The target is an ABC transporter ATPase from Apibacter, or possibly one domain of it. The site combines aromatic and aliphatic side chains with charged groups and exposed backbone, spread over strands, loops and helices.

Target sequence: MNNFSKLWVFQSRRFLSSEEKQDISYTISNFLKSWAAHGADLKSEFKIIKNKFIIISVDENQTKATGCSIDKLNQCIKHIDYKYQLDLLNRLWVSYQDDSGDIATVSMSSFKEKIKSAQITPDTYIYNLAISTSKEFEEKFKQPLKESWAKIYM

The starting design is a 68-residue minibinder: QTVYERLLEERGEAIKAKDGELGKQFEAFVKRQAQQQGGQVLKDSPEEQAEQAKIIFAQFMYLVEQQQ

The predicted pose of the binder on its target:
């Protein structure tokens, strides 16, 4: 995987079941087989990680994604979201790693209350949906609160 | 009018006036966030929309901070 591959992150409001993950993977695989820009196939792949995050990446060395091709990706995501009600296009939910090591997803107001009550601490891992490259994913997708985009809420 | 369009109007011009390149980065970042939302307008309360704008701006400033 190229460090500069373009990357899109979609967060599910809830955990995916094994059956949902299989169907979603089938749907995305079929979409990616024909996903193209400028008359050429995009060099793309996907991952579903932690039964929670759908990651789409494109190696843009040969063909770059366009606004039109990105709109088609969003249409695929909307189809999945309509079928399973995952809220994949809502970017206001905050995900963090709880004390059990599981991922919790809460509203911003609940997130702030959990910081106040010390359920979320400066060392709690926070997820960042605003990353756009594979390098950013490896370095910034999961960081302690004190080092994260959310540090202003401490 | 979406939270993204409002954010560009309210903060984008001020940023661009102080730092044209930073203003371009901000515009691109906000447009990318809007595109990942599929262009849909969420039916959030004014309070939720204001919080959304703060989150978007915090994420942008964090990314700019990390570009060194």
């Amino acid at each position: 995987m190229n460090n500069f591959s373009k990357l899109w992150v979609f967060q599910s409001r809830r955990f995916l079941s094994s059956e949902e993950k299989q169907d979603i993977s089938y749907t995305i695989s079929n979409f990616l087989k024909s996903w193209a820009a400028h008359g050429a196939d995009l060099k793309s792949e996907f991952k579903i990680i932690k039964n929670k995050f759908i990651i789409i990446s494109v190696d843009e060395n040969q063909t770059k994604a366009t606004g039109c091709s990105i709109d088609k990706l969003n249409q695929c995501i909307k189809h999945i979201d309509y079928k399973y009600q995952l809220d994949l296009l809502n970017r206001l939910w905050v995900s963090y790693q709880d004390d059990s090591g599981d991922i919790a997803t809460v509203s911003m107001s609940s997130f702030k209350e959990k910081i106040k009550s010390a359920q979320i601490t400066p060392d709690t891992y926070i997820y960042n949906l605003a990353i756009s490259t594979s390098k950013e994913f490896e370095e910034k997708f999961k960081q302690p609160l004190k080092e994260s985009w959310a540090k202003i809420y401490m | 009018q979406t939270v993204y369009e409002r954010l560009l109007e309210e903060r984008g011009e001020a940023i661009k006036a102080k730092d044209g390149e930073l203003g371009k980065q901000f515009e691109a970042f906000v447009k990318r966030q809007a595109q990942q939302q599929g262009g849909q307008v969420l039916k959030d309360s004014p309070e939720e929309q204001a919080e959304q704008a703060k989150i978007i701006f915090a994420q942008f400033m964090y990314l700019v901070e990390q570009q060194q």

The binder's helix 2 lies against the target's W8, R91 and A130, while its helix 3 runs past the target's L92, M108, W149 and I152. All structures and outcomes here are computed rather than measured, with each effect judged by the score a structure prediction model gives the interface. Each trial is compared with the baseline, the best design up to that point.

## Trial 1: Y62N

Y62N, in helix 3, sends computed binding up sharply and enters the baseline. The tyrosine lies against the target's S148 and W149 and hydrogen-bonds to Q143 and the backbone of E147. Asparagine keeps both bonds and the W149 contact, and adds hydrogen bonds to the target's N128 and, through its own backbone, K140. A compact polar residue probably fits this spot more easily than a large ring.

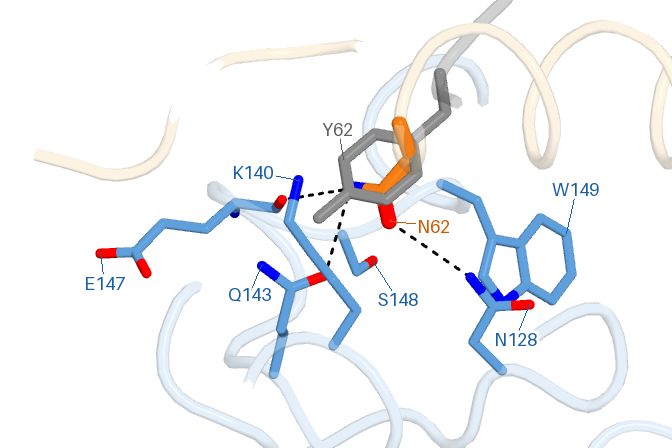
Y62N beside the target's N128, Q143, E147 and W149, with the old side chain in gray, the new one in orange and target residues in blue. Only one of the repeated predictions is pictured each time, with dashes for its possible hydrogen bonds; the discussion ignores those that don't recur across predictions.

## Trial 2: K54Y

With K54Y, the design is far inferior by the score, so lysine stays. This helix 3 residue rests on the target's Y153, and tyrosine reaches I152 as well. However, the binder's E51 loses its hydrogen bond and packing with Y153, and its E48 leaves the target's L92. The ring may gain its place at its neighbors' expense.

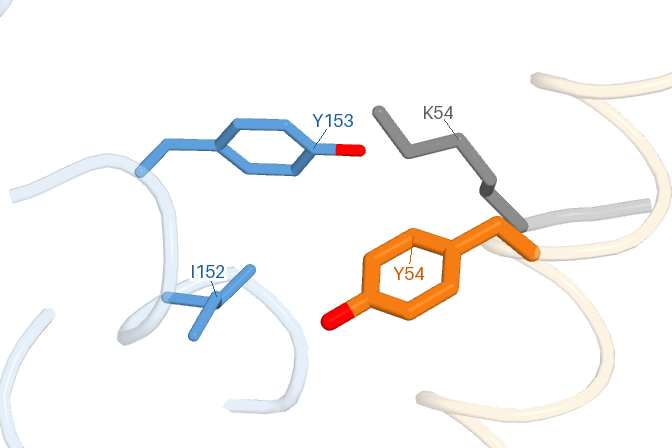
K54Y with the target's I152 and Y153.

## Trial 3: A58V

Computed binding goes down with A58V, and the mutation is dropped. Alanine and valine both sit against the target's W149 and I152, so the added bulk finds no new partner. Space may be tight here, and valine's branched side chain is also less suited to a helix.

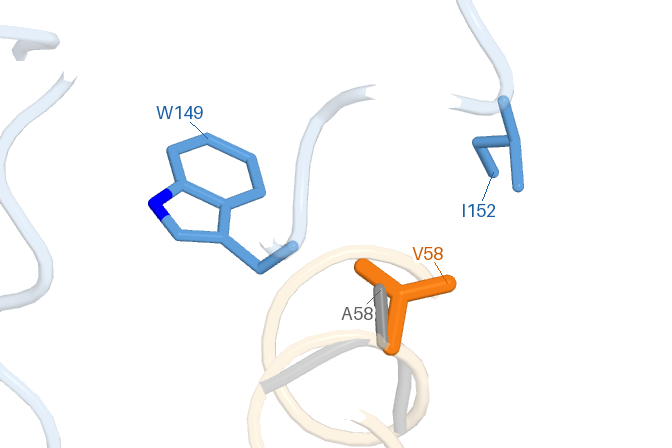
A58V next to the target's W149 and I152.

## Trial 4: Q33E and Q67F

Together, Q33E and Q67F leave the score about where it was, and neither is kept. In helix 2, glutamate turns a hydrogen bond with the target's R91 into a salt bridge. Position 67, in helix 3, has no stable contact with the target before or after. The charge pair may do little more than repay the cost of drawing it out of water.

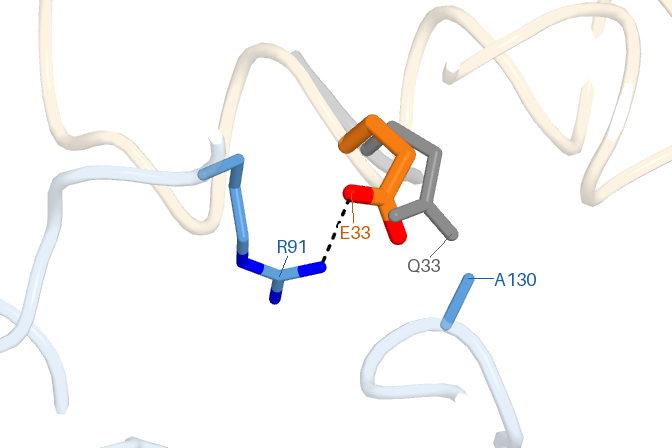
Q33E near the target's R91 and A130.

## Trial 5: L63K

L63K is superior by the score and joins Y62N in the baseline. The leucine in helix 3 touches the target's A130, I131, E136 and K140, and lysine exchanges those contacts for a salt bridge with E136. Nearby, the binder's Q66 gains a hydrogen bond to the target's Q143, while N62 gives up its bonds to N128 and K140. Matching the acidic E136 seems to be worth more than leucine's packing.

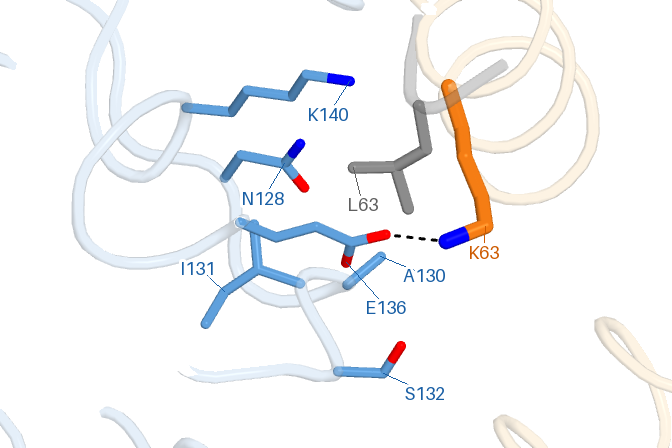
L63K among the target's A130, I131, E136 and K140.

## Trial 6: A58W

A58W lowers computed binding, so the baseline keeps alanine. Where alanine meets both W149 and I152 on the target, the much larger tryptophan touches only I152. Taken with the valine result, this suggests that helix 3 passes close to the target here and fits best with a small side chain.

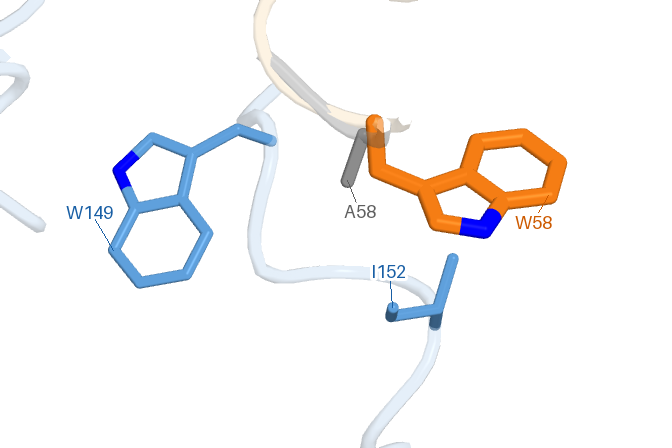
A58W with the target's W149 and I152.

## Trial 7: E48L

The score hardly moves with E48L, which is not carried forward. Both side chains lean from helix 3 onto the target's L92. Leucine looks like the natural partner for another leucine, but the carbon stem of glutamate may already supply what this contact needs.

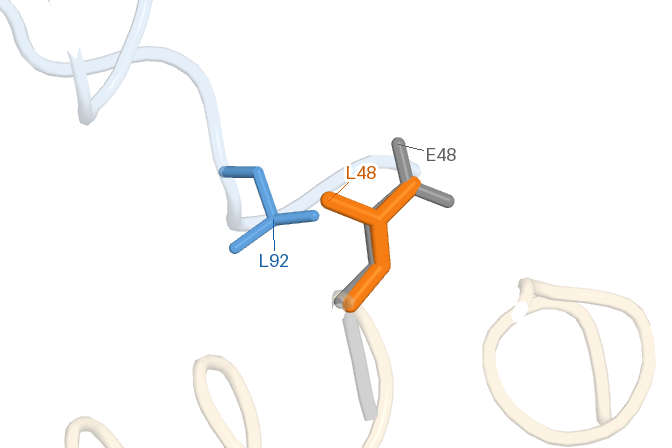
E48L beside the target's L92.

## Trial 8: R32T

R32T makes the design inferior by the score, and arginine remains. From helix 2, it hydrogen-bonds to the backbone of the target's L7 and lies against W8 and S132, whereas threonine makes no lasting contact. The binder's Q36 also loses its hold on the target's V9 and F10. Arginine's long reach probably helps seat this helix against the target's strand.

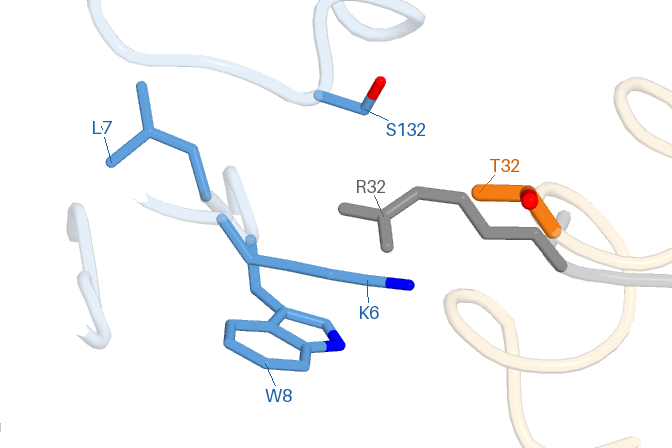
R32T near the target's K6, L7, W8 and S132.

## Trial 9: N62S

Computed binding is essentially unchanged by N62S, and the baseline retains asparagine. Serine still touches the target's W149 but lacks the S148 contact and the hydrogen bond to the E147 backbone. Since that costs so little, asparagine's advantage over tyrosine may owe more to its small size than to any particular bond.

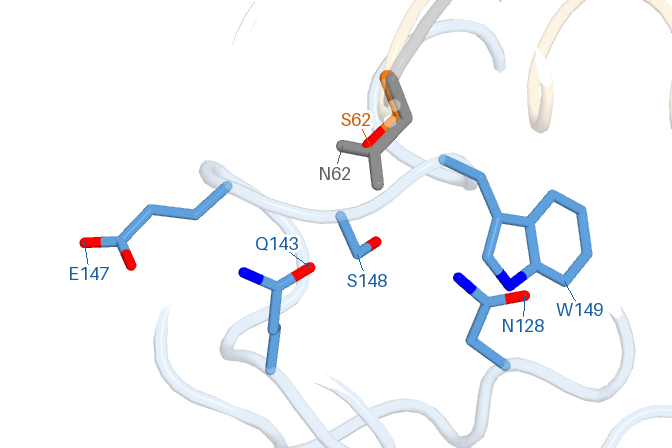
N62S with the target's Q143, E147, S148 and W149.

## Trial 10: Q36W and Q37L

Pairing Q36W with Q37L in helix 2 brings computed binding down, and both are discarded. Tryptophan spreads over the target's W8, V9, F10, R91 and A130, but loses glutamine's hydrogen bond to R91. Leucine keeps position 37 against R91 and adds L89. Elsewhere, the binder's Q33 and Q52 lose their packing with the target's A130 and L92, respectively. Crowding is a plausible cause, though the effect cannot be assigned to either mutation alone.

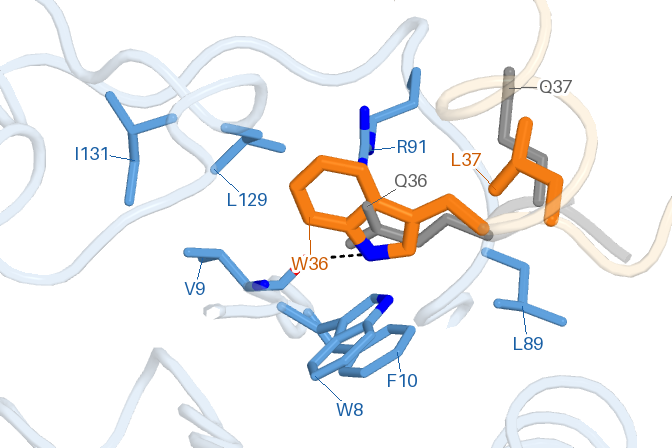
Q36W and Q37L among the target's W8, V9, F10, L89 and R91.

## Trial 11: A34T and Q37M

Computed binding goes up with A34T and Q37M, and both helix 2 mutations pass into the baseline. Position 34 has no persistent target contact as either residue, and methionine lies against the target's R91 as glutamine did. Around them, the binder's Q35 gains a hydrogen bond to the target's D71, and its Q52 now meets R91. Flexible, nonpolar methionine may suit the arginine's carbon stem, or the helix may settle a little differently, but the two mutations' contributions are not separated.

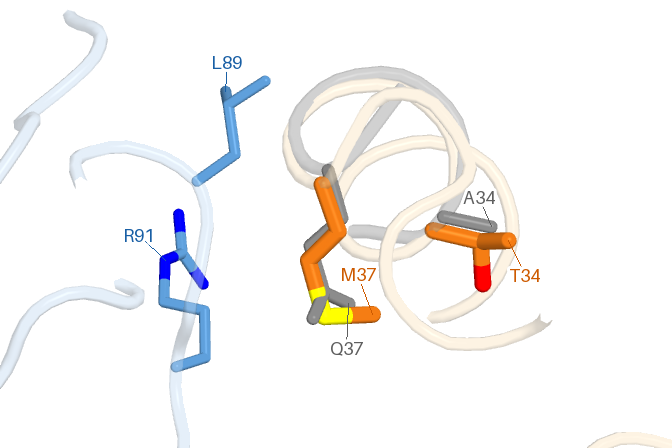
Q37M and A34T with the target's L89 and R91.

## Trial 12: D44L

D44L scores about level with the baseline and is left out. The aspartate, in the loop before helix 3, only grazes the target's L92, while leucine settles against it. A hydrophobic contact from a possibly mobile loop may add too little to register.

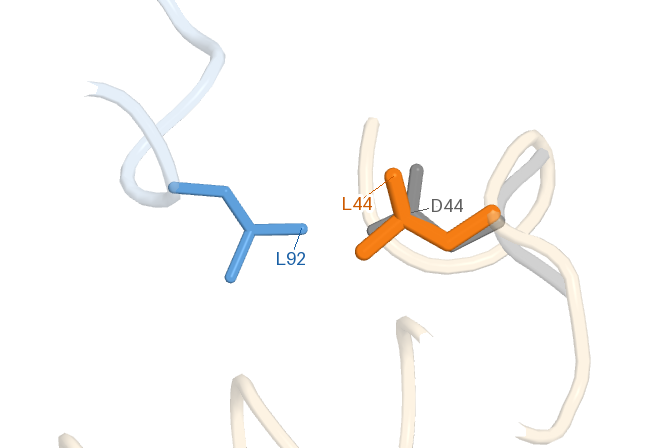
D44L next to the target's L92.

## Trial 13: Q33E and Q52L

Combining Q33E with Q52L makes no real difference to computed binding, so the baseline stands. Glutamate again forms a salt bridge with the target's R91 and stays against A130, but loses glutamine's hydrogen bond to the A130 backbone. In helix 3, leucine keeps the contacts with the target's R91 and L92. As in trial 4, a variant carrying this salt bridge has no evident advantage.

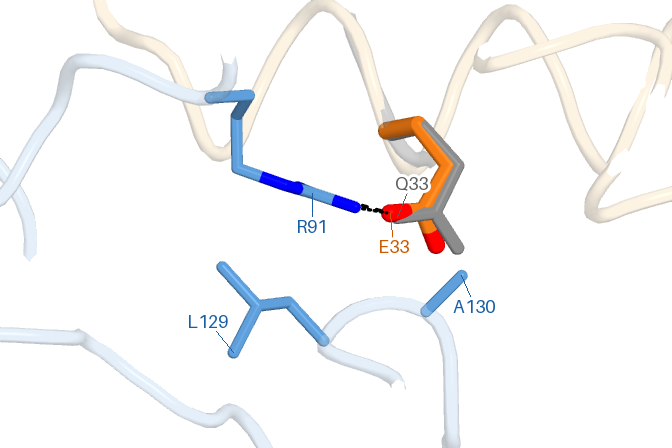
Q33E beside the target's R91, L129 and A130.

## Trial 14: E9R

The charge reversal E9R is neither superior nor inferior by the score, and is not kept. Position 9 is in helix 1, and neither side chain engages the target, which fits the lack of an effect.

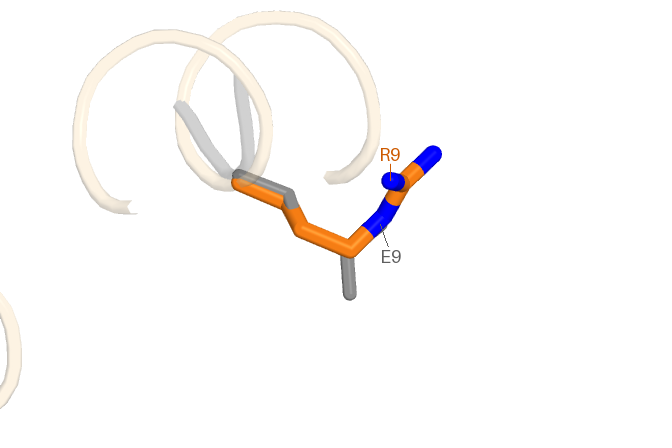
E9R, with no target residue close enough to be drawn.

## Trial 15: Q52L

On its own, Q52L leaves computed binding about the same, and glutamine stays. Either residue rests against the target's R91 and L92, so this contact does not appear to need a polar tip. The result also suggests that trial 13 was not hiding a gain from one mutation behind a loss from the other.

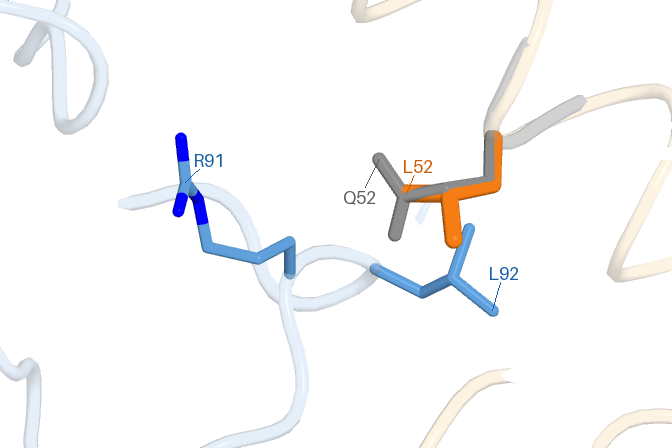
Q52L with the target's R91 and L92.

## Trial 16: Q36N

Q36N roughly ties with the baseline by the score and is not adopted. Glutamine lies against the target's W8 and F10 and hydrogen-bonds to R91 and the V9 backbone. The shorter asparagine replaces all this with a hydrogen bond to W8, and the binder's R32 loses its own W8 contact. The contacts do not explain why these losses cost so little.

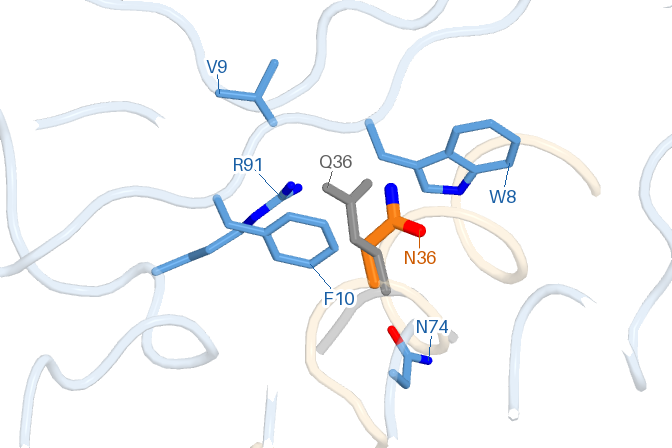
Q36N among the target's W8, V9, F10, N74 and R91.

## Trial 17: N62Y

Restoring the starting residue with N62Y takes computed binding down, so asparagine is retained. Tyrosine keeps the contacts with the target's S148 and W149 and adds K140, but the hydrogen bond to Q143 disappears. The binder's Q66 also loses its bonds to Q143 and the E147 backbone. This agrees with trial 1 and suggests that the ring obstructs polar contacts around it.

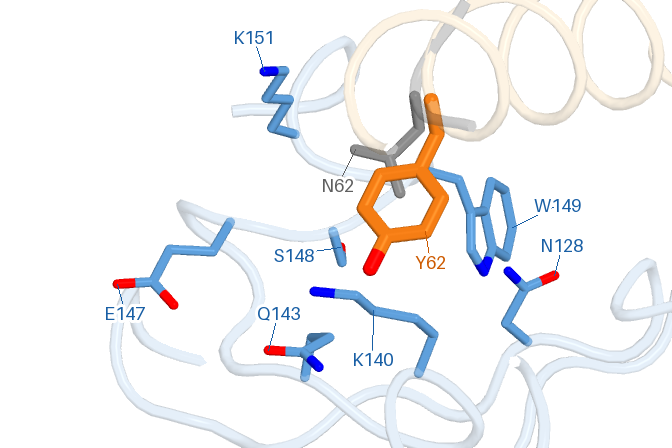
N62Y near the target's K140, Q143, E147, S148 and W149.

## Trial 18: E9D

With E9D, computed binding holds steady and the baseline is unchanged. Aspartate keeps the negative charge on a shorter side chain and, like glutamate, has no regular contact with the target. This helix 1 position seems indifferent to the changes in charge and length tried here.

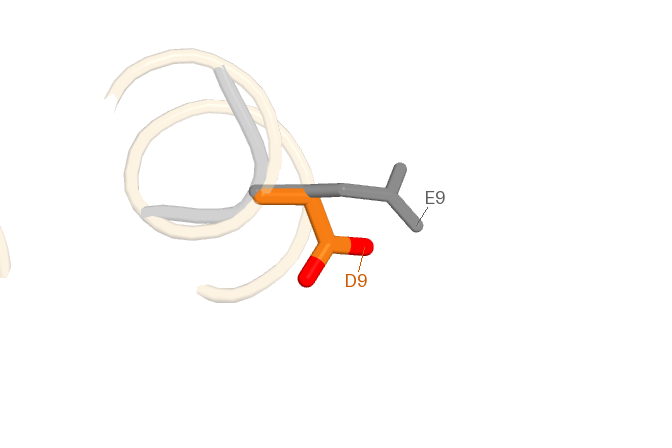
E9D, with no target residue near enough to show.

## The resulting design

The best design is the baseline from trial 11, carrying A34T, Q37M, Y62N and L63K. It is far superior to the start by the score, and its interface is predicted with confidence.

Final sequence: QTVYERLLEERGEAIKAKDGELGKQFEAFVKRQTQQMGGQVLKDSPEEQAEQAKIIFAQFMNKVEQQQ

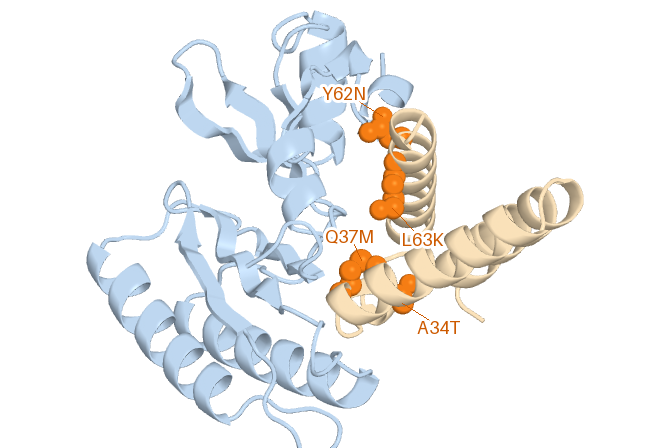
The whole final complex, with the target in pale blue, the binder in pale orange and the side chains that differ from the start as orange spheres.

## What this target wants

On the binder's helix 3, the predictions favor small side chains facing the target's W149: alanine at 58, and asparagine or serine at 62. They also favor lysine at 63, paired with the target's E136, and lysine over tyrosine at 54, beside Y153. The binder's I55 and Q59 provide further modelled packing, Q66 adds hydrogen bonds, and E51 and E65 form salt bridges with the target's K112 and K151, though no trial varies these positions.

On helix 2, the predictions favor a long arginine at 32 that reaches the target's L7 and W8, and threonine at 34 together with methionine at 37, the latter against R91. Glutamines at 33, 35 and 36 supply hydrogen bonds, with glutamate tolerated at 33 and asparagine at 36.

Leucine at binder position 44, 48 or 52, around the target's L92, brings no predicted gain, and neither do the changes at position 9. The choices the predictions disfavor are threonine at 32, tyrosine at 54 or 62, valine or tryptophan at 58, and tryptophan at 36 combined with leucine at 37. Across this site, they reward a close fit and well-placed polar groups more than added bulk.